# Changing a minibinder one side chain at a time against a Nitrospina oxidoreductase

The starting design is a 74-residue minibinder that lays two of its strands alongside strands of the target and rests a helix against the target's surface. That target is an NADP-dependent oxidoreductase domain-containing protein from Nitrospina sp., possibly just one domain of it. All structures here are modeled, and every effect on binding is a prediction drawn from them.

Target sequence: MVSLKKSGKAKTIGLSNFKADDLELLGNHIKEFNLNQIPYSLLDRGYEGKTLNLCKKNSLQYMAFSPTAQGLLARPMKEKDLEMPTRKMHHLFKPAIYSKAKKVWETVRIIASELGRNPIEVAIAWVLKQENIFTAIVGSRHPEQVEEFAPAGNLQLSVEHLSRLTEASNAFPAVKVRS

Starting binder: GIFVLIEEEEPVEDDDDPKAHVSYRAVRLATAEEAKKVLKEYLDDDSKDKYDRLSVAINKNGSLYFLFEKKYLN

A model of the two together, with the target as the first chain:
């Protein structure tokens, strides 16, 4: 992590969406960067594998965006969610993929019920426990939802809960497609 | 792409950065209640269109940040 100055502002230079091939093309310039901002969730593990190993080797930490997979891991899906134009074009909402994504959602929901916590907390907490993840970025268009997800940072998932979530994620067919 | 992340002690209105395609101004928040209040006040303010996106970041250690995203042309 880049040092922070005490007198006011700290600056960190990062990359976004750089995969292993992109990182290799940087050569020694990779050392000029400290972060790689990438999509990461129970439904998107595409930045594991070679990309993760190169980032660890070069001290690039992950800033995870879309940790709830466009909301799929935050709330029950309704039929209207499938009919939204931007979602219909998204790969997670293709019918064959979406039906399997619901199985991951059910695992999240059940574990959240066992813990007495919100499903969105479980989804984010799982991301925060993954290798090389330093930060999860949660876009919020609704201020009332912040109190629902912010406690994710303090949620301790047991080894058993982490294993169940990871196994459900591993069974999802598009999990590592990007690496 | 390339982005710059600037951690600041308070929200600021002037966050120009000539080098990156995207900048994030990150302001540390004390609690979820504070984050909700800040986000609500910002969304209700005329100035909410200054940034392309507003979000909350949760660090691994549990710290909360409010992120102001601004995209630059080119």
């Amino acid at each position: 992590m880049v040092s922070l100055k005490k007198s006011g502002k700290a600056k960190t230079i990062g990359l976004s969406n750089f995969k292993a091939d992109d990182l290799e093309l940087l050569g020694n310039h990779i050392k000029e960067f400290n972060l790689n901002q990438i999509p990461y969730s129970l439904l998107d593990r595409g930045y594991e594998g070679k990309t993760l190993n190169l980032c660890k080797k070069n001290s690039l930490q992950y800033m995870a965006f879309s940790p709830t997979a466009q909301g799929l891991l935050a709330r029950p899906m309704k039929e209207k969610d499938l009919e939204m134009p931007t979602r219909k074009m998204h790969h997670l909402f293709k019918p064959a993929i979406y039906s399997k994504a619901k199985k991951v959602w059910e695992t999240v929901r059940i574990i959240a019920s066992e813990l007495g916590r919100n499903p969105i907390e479980v989804a984010i907490a799982w991301v925060l426990k993954q290798e090389n993840i330093f930060t999860a970025i949660v876009g919020s268009r609704h201020p009332e939802q912040v109190e629902e997800f912010a406690p994710a940072g303090n949620l301790q998932l047991s080894v058993e809960h982490l294993s169940r979530l990871t196994e459900a994620s591993n069974a999802f067919p598009a999990v590592k497609v990007r690496s | 792409g390339i982005f710059v992340l600037i951690e600041e002690e308070e929200p600021v209105e002037d966050d120009d950065d000539p080098k990156a395609h995207v900048s994030y101004r990150a302001v540390r928040l004390a609690t979820a209640e504070e984050a909700k209040k800040v986000l609500k006040e910002y969304l209700d303010d005329d100035s909410k269109d200054k940034y392309d996106r507003l979000s909350v970041a949760i660090n691994k250690n549990g710290s909360l940040y409010f992120l102001f995203e601004k995209k630059y042309l080119n």

The binder's first strand pairs its backbone with the target's Ala10, Thr12, Gly14 and Ser16. Its third strand pairs with the target's Ala136 and Val138, while its helix covers the target's Pro143. Each mutant is compared with the parent sequence, meaning the best design so far.

## Y24V

What happens when valine replaces Tyr24 in the binder's second strand? Predicted affinity is about the same. Tyrosine hydrogen-bonds to the target's Gln37, whereas the short, nonpolar valine makes no lasting contact. That bond appears dispensable, though a new contact between the binder's Ala57 and the target's Ile137 may compensate. Tyr24 stays.

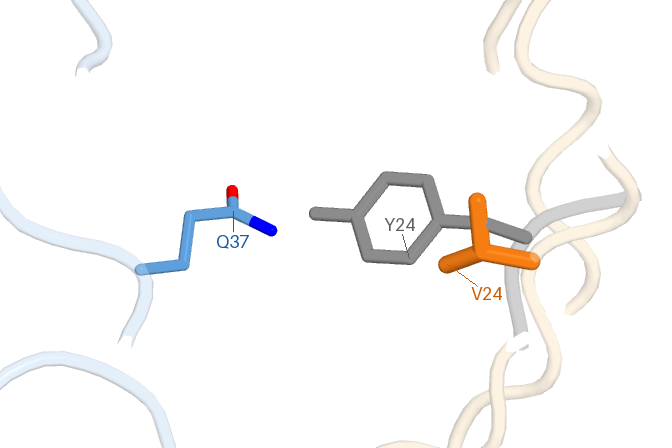
Y24V near the target's Gln37, with the old side chain in gray, the new one in orange and target residues in blue. These views use one predicted model apiece and draw its polar contacts as dashes; the text follows the consensus of the predictions, so the two can differ.

## G1R

How does arginine fare at the binder's N-terminus? G1R leaves predicted affinity essentially unchanged. Arginine keeps glycine's backbone pairing with the target's Ser16, loses a further hydrogen bond to that residue and finds no partner for its long, charged side chain. The parent sequence keeps Gly1.

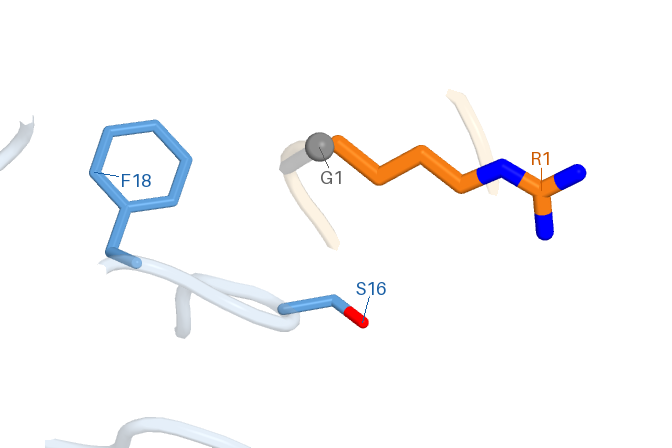
G1R beside the target's Ser16 and Phe18.

## I58L

Does it matter where the side chain branches at position 58, in the binder's third strand? With I58L, predicted affinity is lower. Isoleucine nestles against the target's Leu128 and Phe149. Leucine keeps Leu128 and adds Ala152, Gly153 and a hydrogen bond to Thr135, but loses Phe149. Nearby, the binder's Lys60 trades its backbone partners. The two side chains are equally large, so shape is the likely cause, and Ile58 remains.

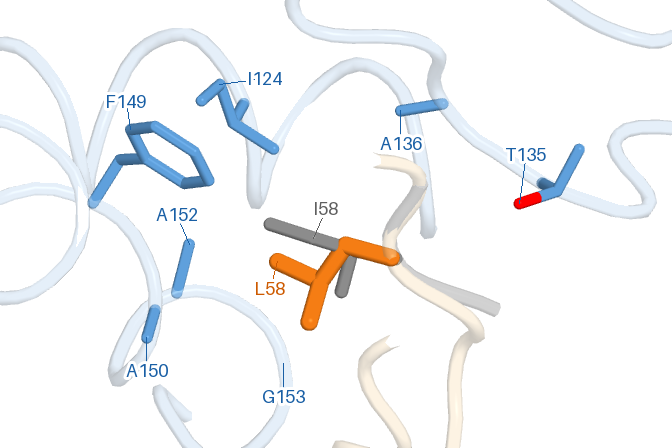
I58L among target residues including Ile124, Phe149, Ala152 and Gly153.

## L39D

What does aspartate do in place of Leu39 in the binder's helix? Predicted affinity decreases sharply. Leucine lies against the target's Pro143, while the mutant cannot be placed reliably on the target at all. Proline's nonpolar ring offers a carboxylate nothing in return for shedding water, and aspartate also suits helices poorly. Either could explain the loss, and the change is dropped.

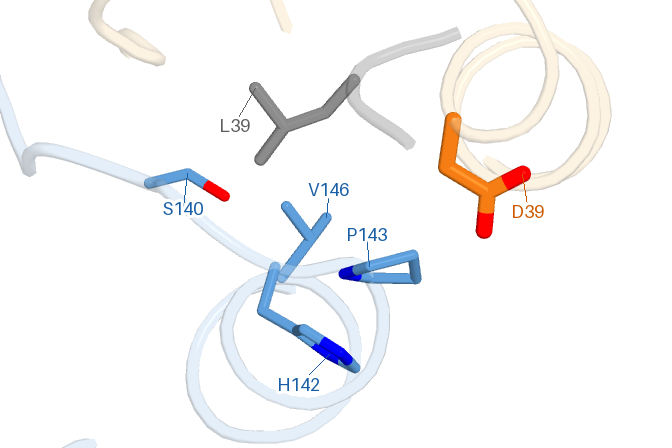
L39D near the target's Ser140, His142, Pro143 and Val146.

## I2M

What about methionine for Ile2, in the binder's first strand? Predicted affinity holds about steady. Both side chains touch the target's Phe33, although the neighboring Gly1 loses a hydrogen bond to the target's Ser16. This aromatic ring seems content with either hydrophobic partner, and Ile2 is retained.

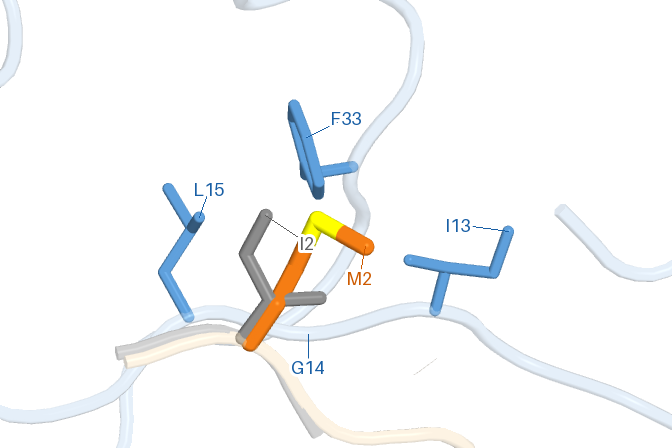
I2M with the target's Ile13, Gly14, Leu15 and Phe33.

## L54V

What follows from shortening Leu54, in the binder's third strand, to valine? L54V makes little difference to predicted affinity. Leucine only grazes the target's Ser140, and valine has no persistent contact, so there is probably little side-chain packing to lose. The parent sequence is unchanged.

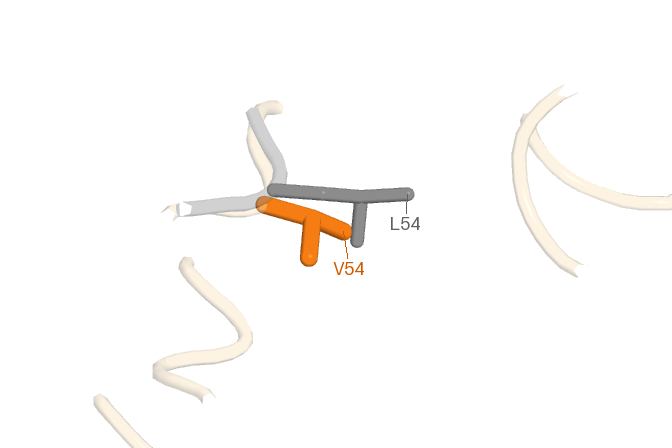
L54V, with no target residue close enough to be drawn.

## A57Q

How does glutamine compare with Ala57, further along that strand? Predicted affinity is higher with A57Q. Alanine's methyl group just brushes the target's Thr135, Ala136 and Ile137, whereas the longer glutamine settles against Thr135. Next door, the binder's Ile58 shifts from the target's Leu128 to Ile124 and Ala152, while Lys60 gives up hydrogen bonds to the backbone of Leu128 and Phe134. The gain may come from glutamine's reach, the reseating of Ile58, or both. This mutant becomes the parent sequence.

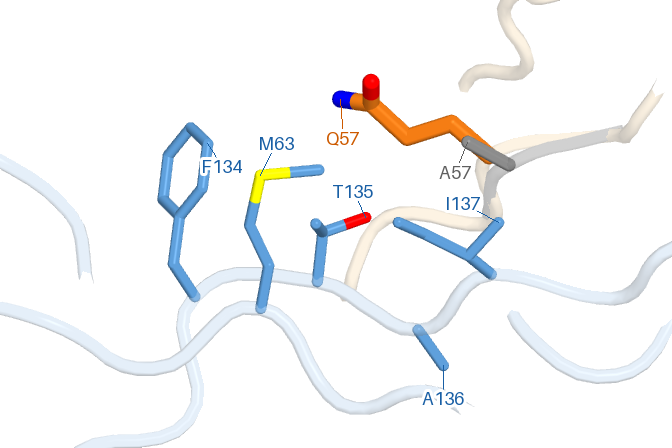
A57Q with the target's Met63, Phe134, Thr135, Ala136 and Ile137.

## K60R

Are lysine and arginine interchangeable in the loop after the binder's third strand? Predicted affinity increases with K60R. Lys60 leans on the target's Leu128 and hydrogen-bonds to the backbone of Ile133. Arg60 bonds to the backbone of Leu128, Gln130 and Ile133, lies against Lys129 and Phe134, and restores the backbone pairing with Phe134.

The charge is the same, so geometry probably matters here: arginine's broad guanidinium group can donate to carbonyls spread along the end of a target helix and the following loop. K60R joins A57Q in the parent sequence.

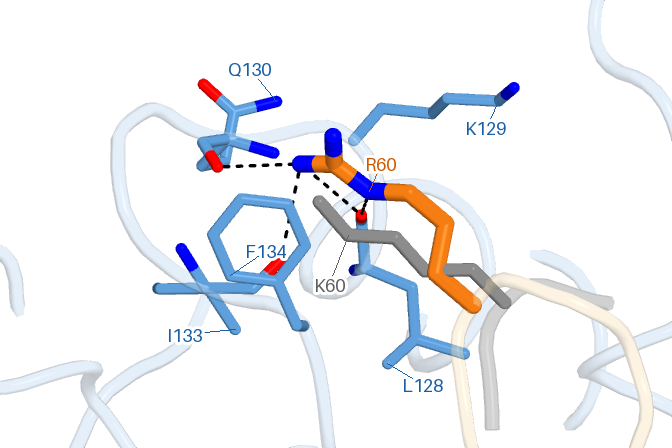
K60R with the target's Leu128, Lys129, Gln130, Ile133 and Phe134.

## L67M

What is the effect of methionine at Leu67, in the binder's fourth strand? Predicted affinity decreases. Both residues touch the target's Ile137, so the local contact does not explain it. Elsewhere, the binder's Glu7 unpairs from the target's Ala10, and its Ala32 leaves the target's Pro151. Flexible methionine may brace the interface less well, and Leu67 stays.

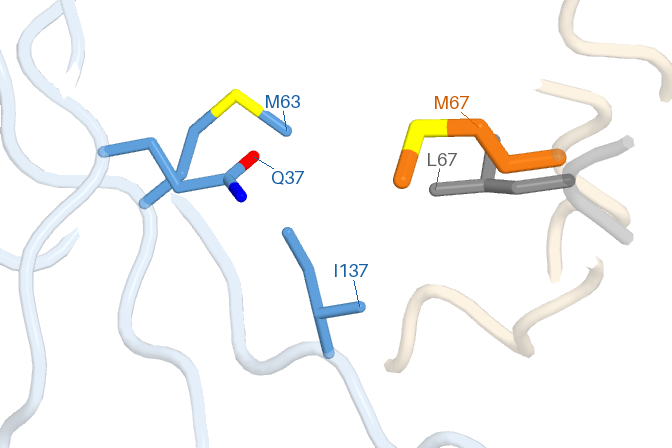
L67M near the target's Gln37, Met63 and Ile137.

## L73S

What if Leu73, in the binder's C-terminal tail, becomes serine? Predicted affinity barely moves. Neither the greasy side chain nor the small polar one holds onto the target, which fits the result, although the binder's Arg60 loses touch with the target's Lys129. The change is not carried forward.

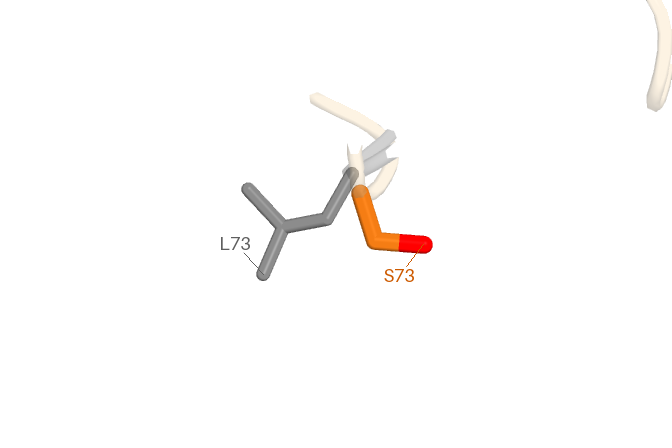
L73S, with no target residue near enough to appear.

## V56I

How does an extra carbon play out at Val56, in the binder's third strand? V56I lowers predicted affinity. Valine pairs with the backbone of the target's Val138 and fits against Val146 and Phe149. Isoleucine keeps Val138 and Phe149 but loses Val146. The binder's Leu54 also unpairs from the target's Ser140, and Leu39 leaves the target's Arg141 and His142. The added bulk may nudge this region out of place, so Val56 is kept.

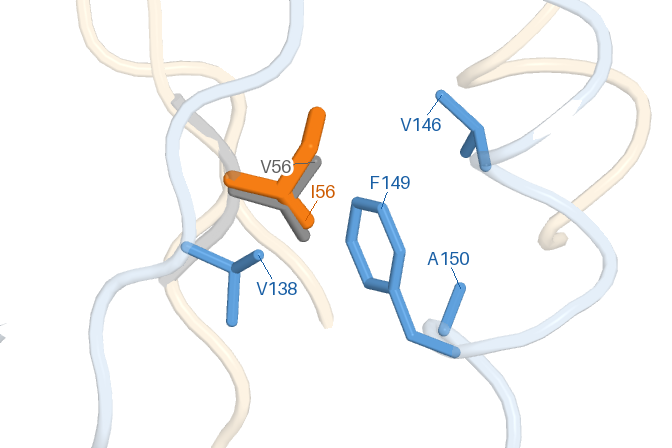
V56I with the target's Val138, Val146, Phe149 and Ala150.

## I58V

And what comes of removing a carbon from the binder's Ile58? With I58V, predicted affinity is much lower. Valine maintains the backbone pairing with the target's Ala136 and still touches Phe149 and Ala152, but no longer reaches Ile124. The binder's helix also loses contacts at Ala32 and Leu39. Together with I58L, this suggests that the pocket needs both isoleucine's length and its branching near the backbone. Ile58 stays.

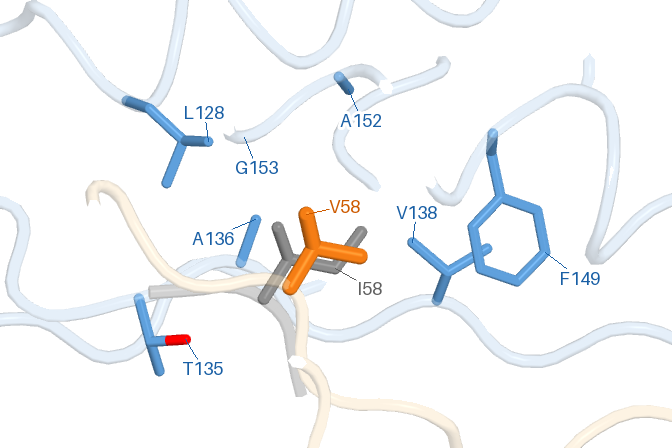
I58V among target residues including Leu128, Val138, Phe149 and Ala152.

## G1R with Gln57 and Arg60 present

How does G1R behave in the current parent sequence? This time predicted affinity decreases steeply. Arginine preserves glycine's backbone pairing with the target's Ser16, so local contacts offer no explanation. The losses are in the binder's helix, where Ala32 leaves the target's Pro151 and Leu39 leaves Arg141 and His142. A change that is neutral in one background can be costly in another, and Gly1 remains.

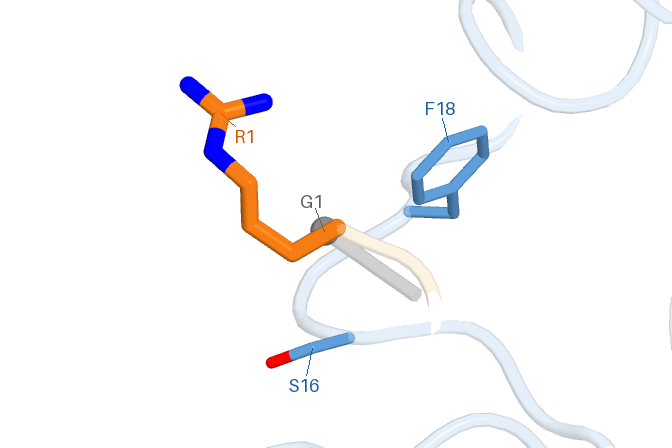
G1R in the updated parent sequence, beside the target's Ser16 and Phe18.

## P18G

What happens when glycine replaces Pro18 in a binder loop? Predicted affinity is lower. Neither residue stays in contact with the target, though the binder's Leu39 swaps the target's His142 for Ser140. Proline restricts a backbone and glycine frees it, so a looser loop is a possible cause. Pro18 is retained.

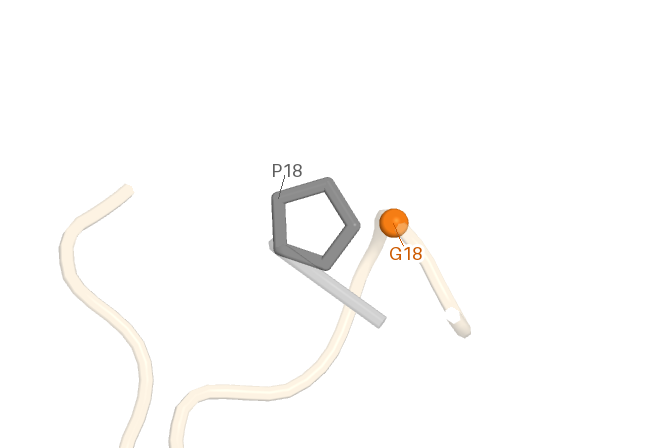
P18G, with no target residue within drawing range.

## L5Y

What does an aromatic ring do at Leu5, in the binder's first strand? L5Y leaves predicted affinity at about the same level. Tyrosine keeps leucine's backbone pairing with the target's Thr12 and also reaches Met63. There seems to be room for the ring, but the added contact brings no clear benefit, and Leu5 stays.

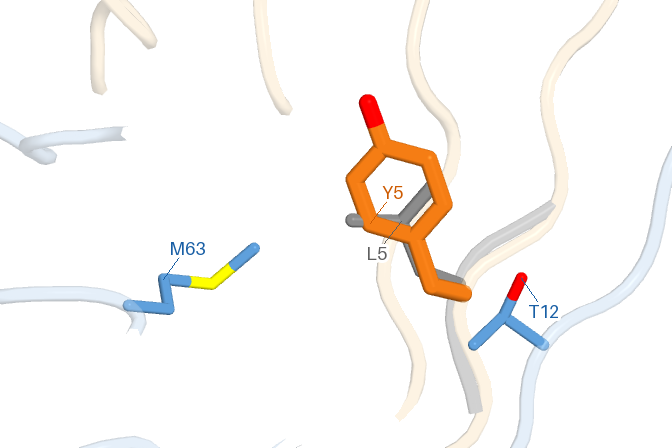
L5Y with the target's Thr12 and Met63.

## L54P

How does proline fare at the binder's position 54? Predicted affinity decreases with L54P. In the current parent sequence, Leu54 forms a backbone hydrogen bond with the target's Ser140, and proline loses it. Since valine is tolerated in the starting design, the trouble probably lies with proline's backbone, which lacks an amide hydrogen and fits strands poorly. The change is discarded.

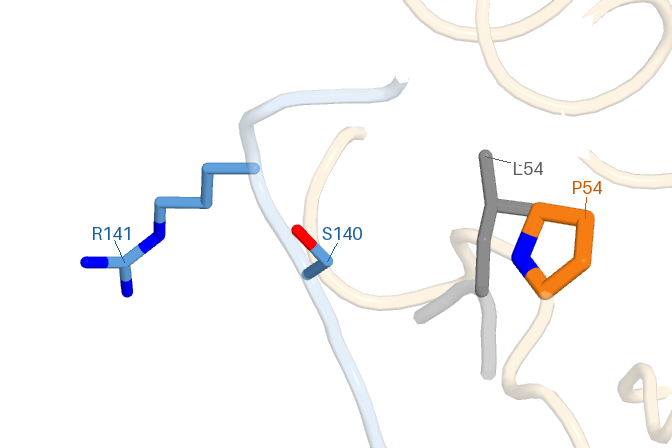
L54P near the target's Ser140 and Arg141.

## The final design: A57Q+K60R

The best design overall is A57Q+K60R. Its predicted affinity is much higher than the starting design's, and its interface is modeled with confidence. In this final model, the binder's Gln57 rests against the target's Ile137.

Final binder: GIFVLIEEEEPVEDDDDPKAHVSYRAVRLATAEEAKKVLKEYLDDDSKDKYDRLSVQINRNGSLYFLFEKKYLN

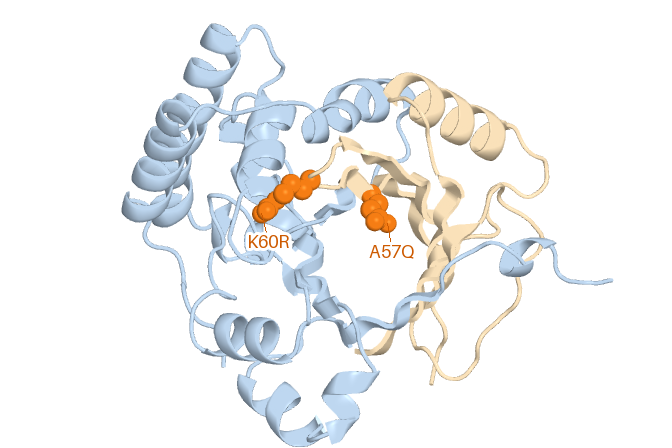
The final complex, with the target in pale blue, the binder in pale orange and the side chains that differ from the start as orange spheres.

## What this target wants

The predictions favor a binder that pairs with both target strand segments, Ala10 to Ser16 and Ala136 to Ser140. The second is particular about side chains. Binder position 56 prefers valine against the target's Val146 and Phe149, and position 58 prefers isoleucine among Ile124, Phe149 and Ala152. Glutamine does better than alanine at 57, and arginine at 60 suits the target's backbone from Leu128 to Phe134. Leucine is favored at 39, over the target's Pro143, and at 67, against Ile137.

The predictions argue against aspartate at binder position 39, proline at 54 and even the conservative swaps tried at 56, 58 and 67. Gly1 and Pro18 are best left alone, although the reasons are less clear. Positions 2, 5, 24 and 73 each tolerate the change tried, but such tolerance needs rechecking whenever the parent sequence changes.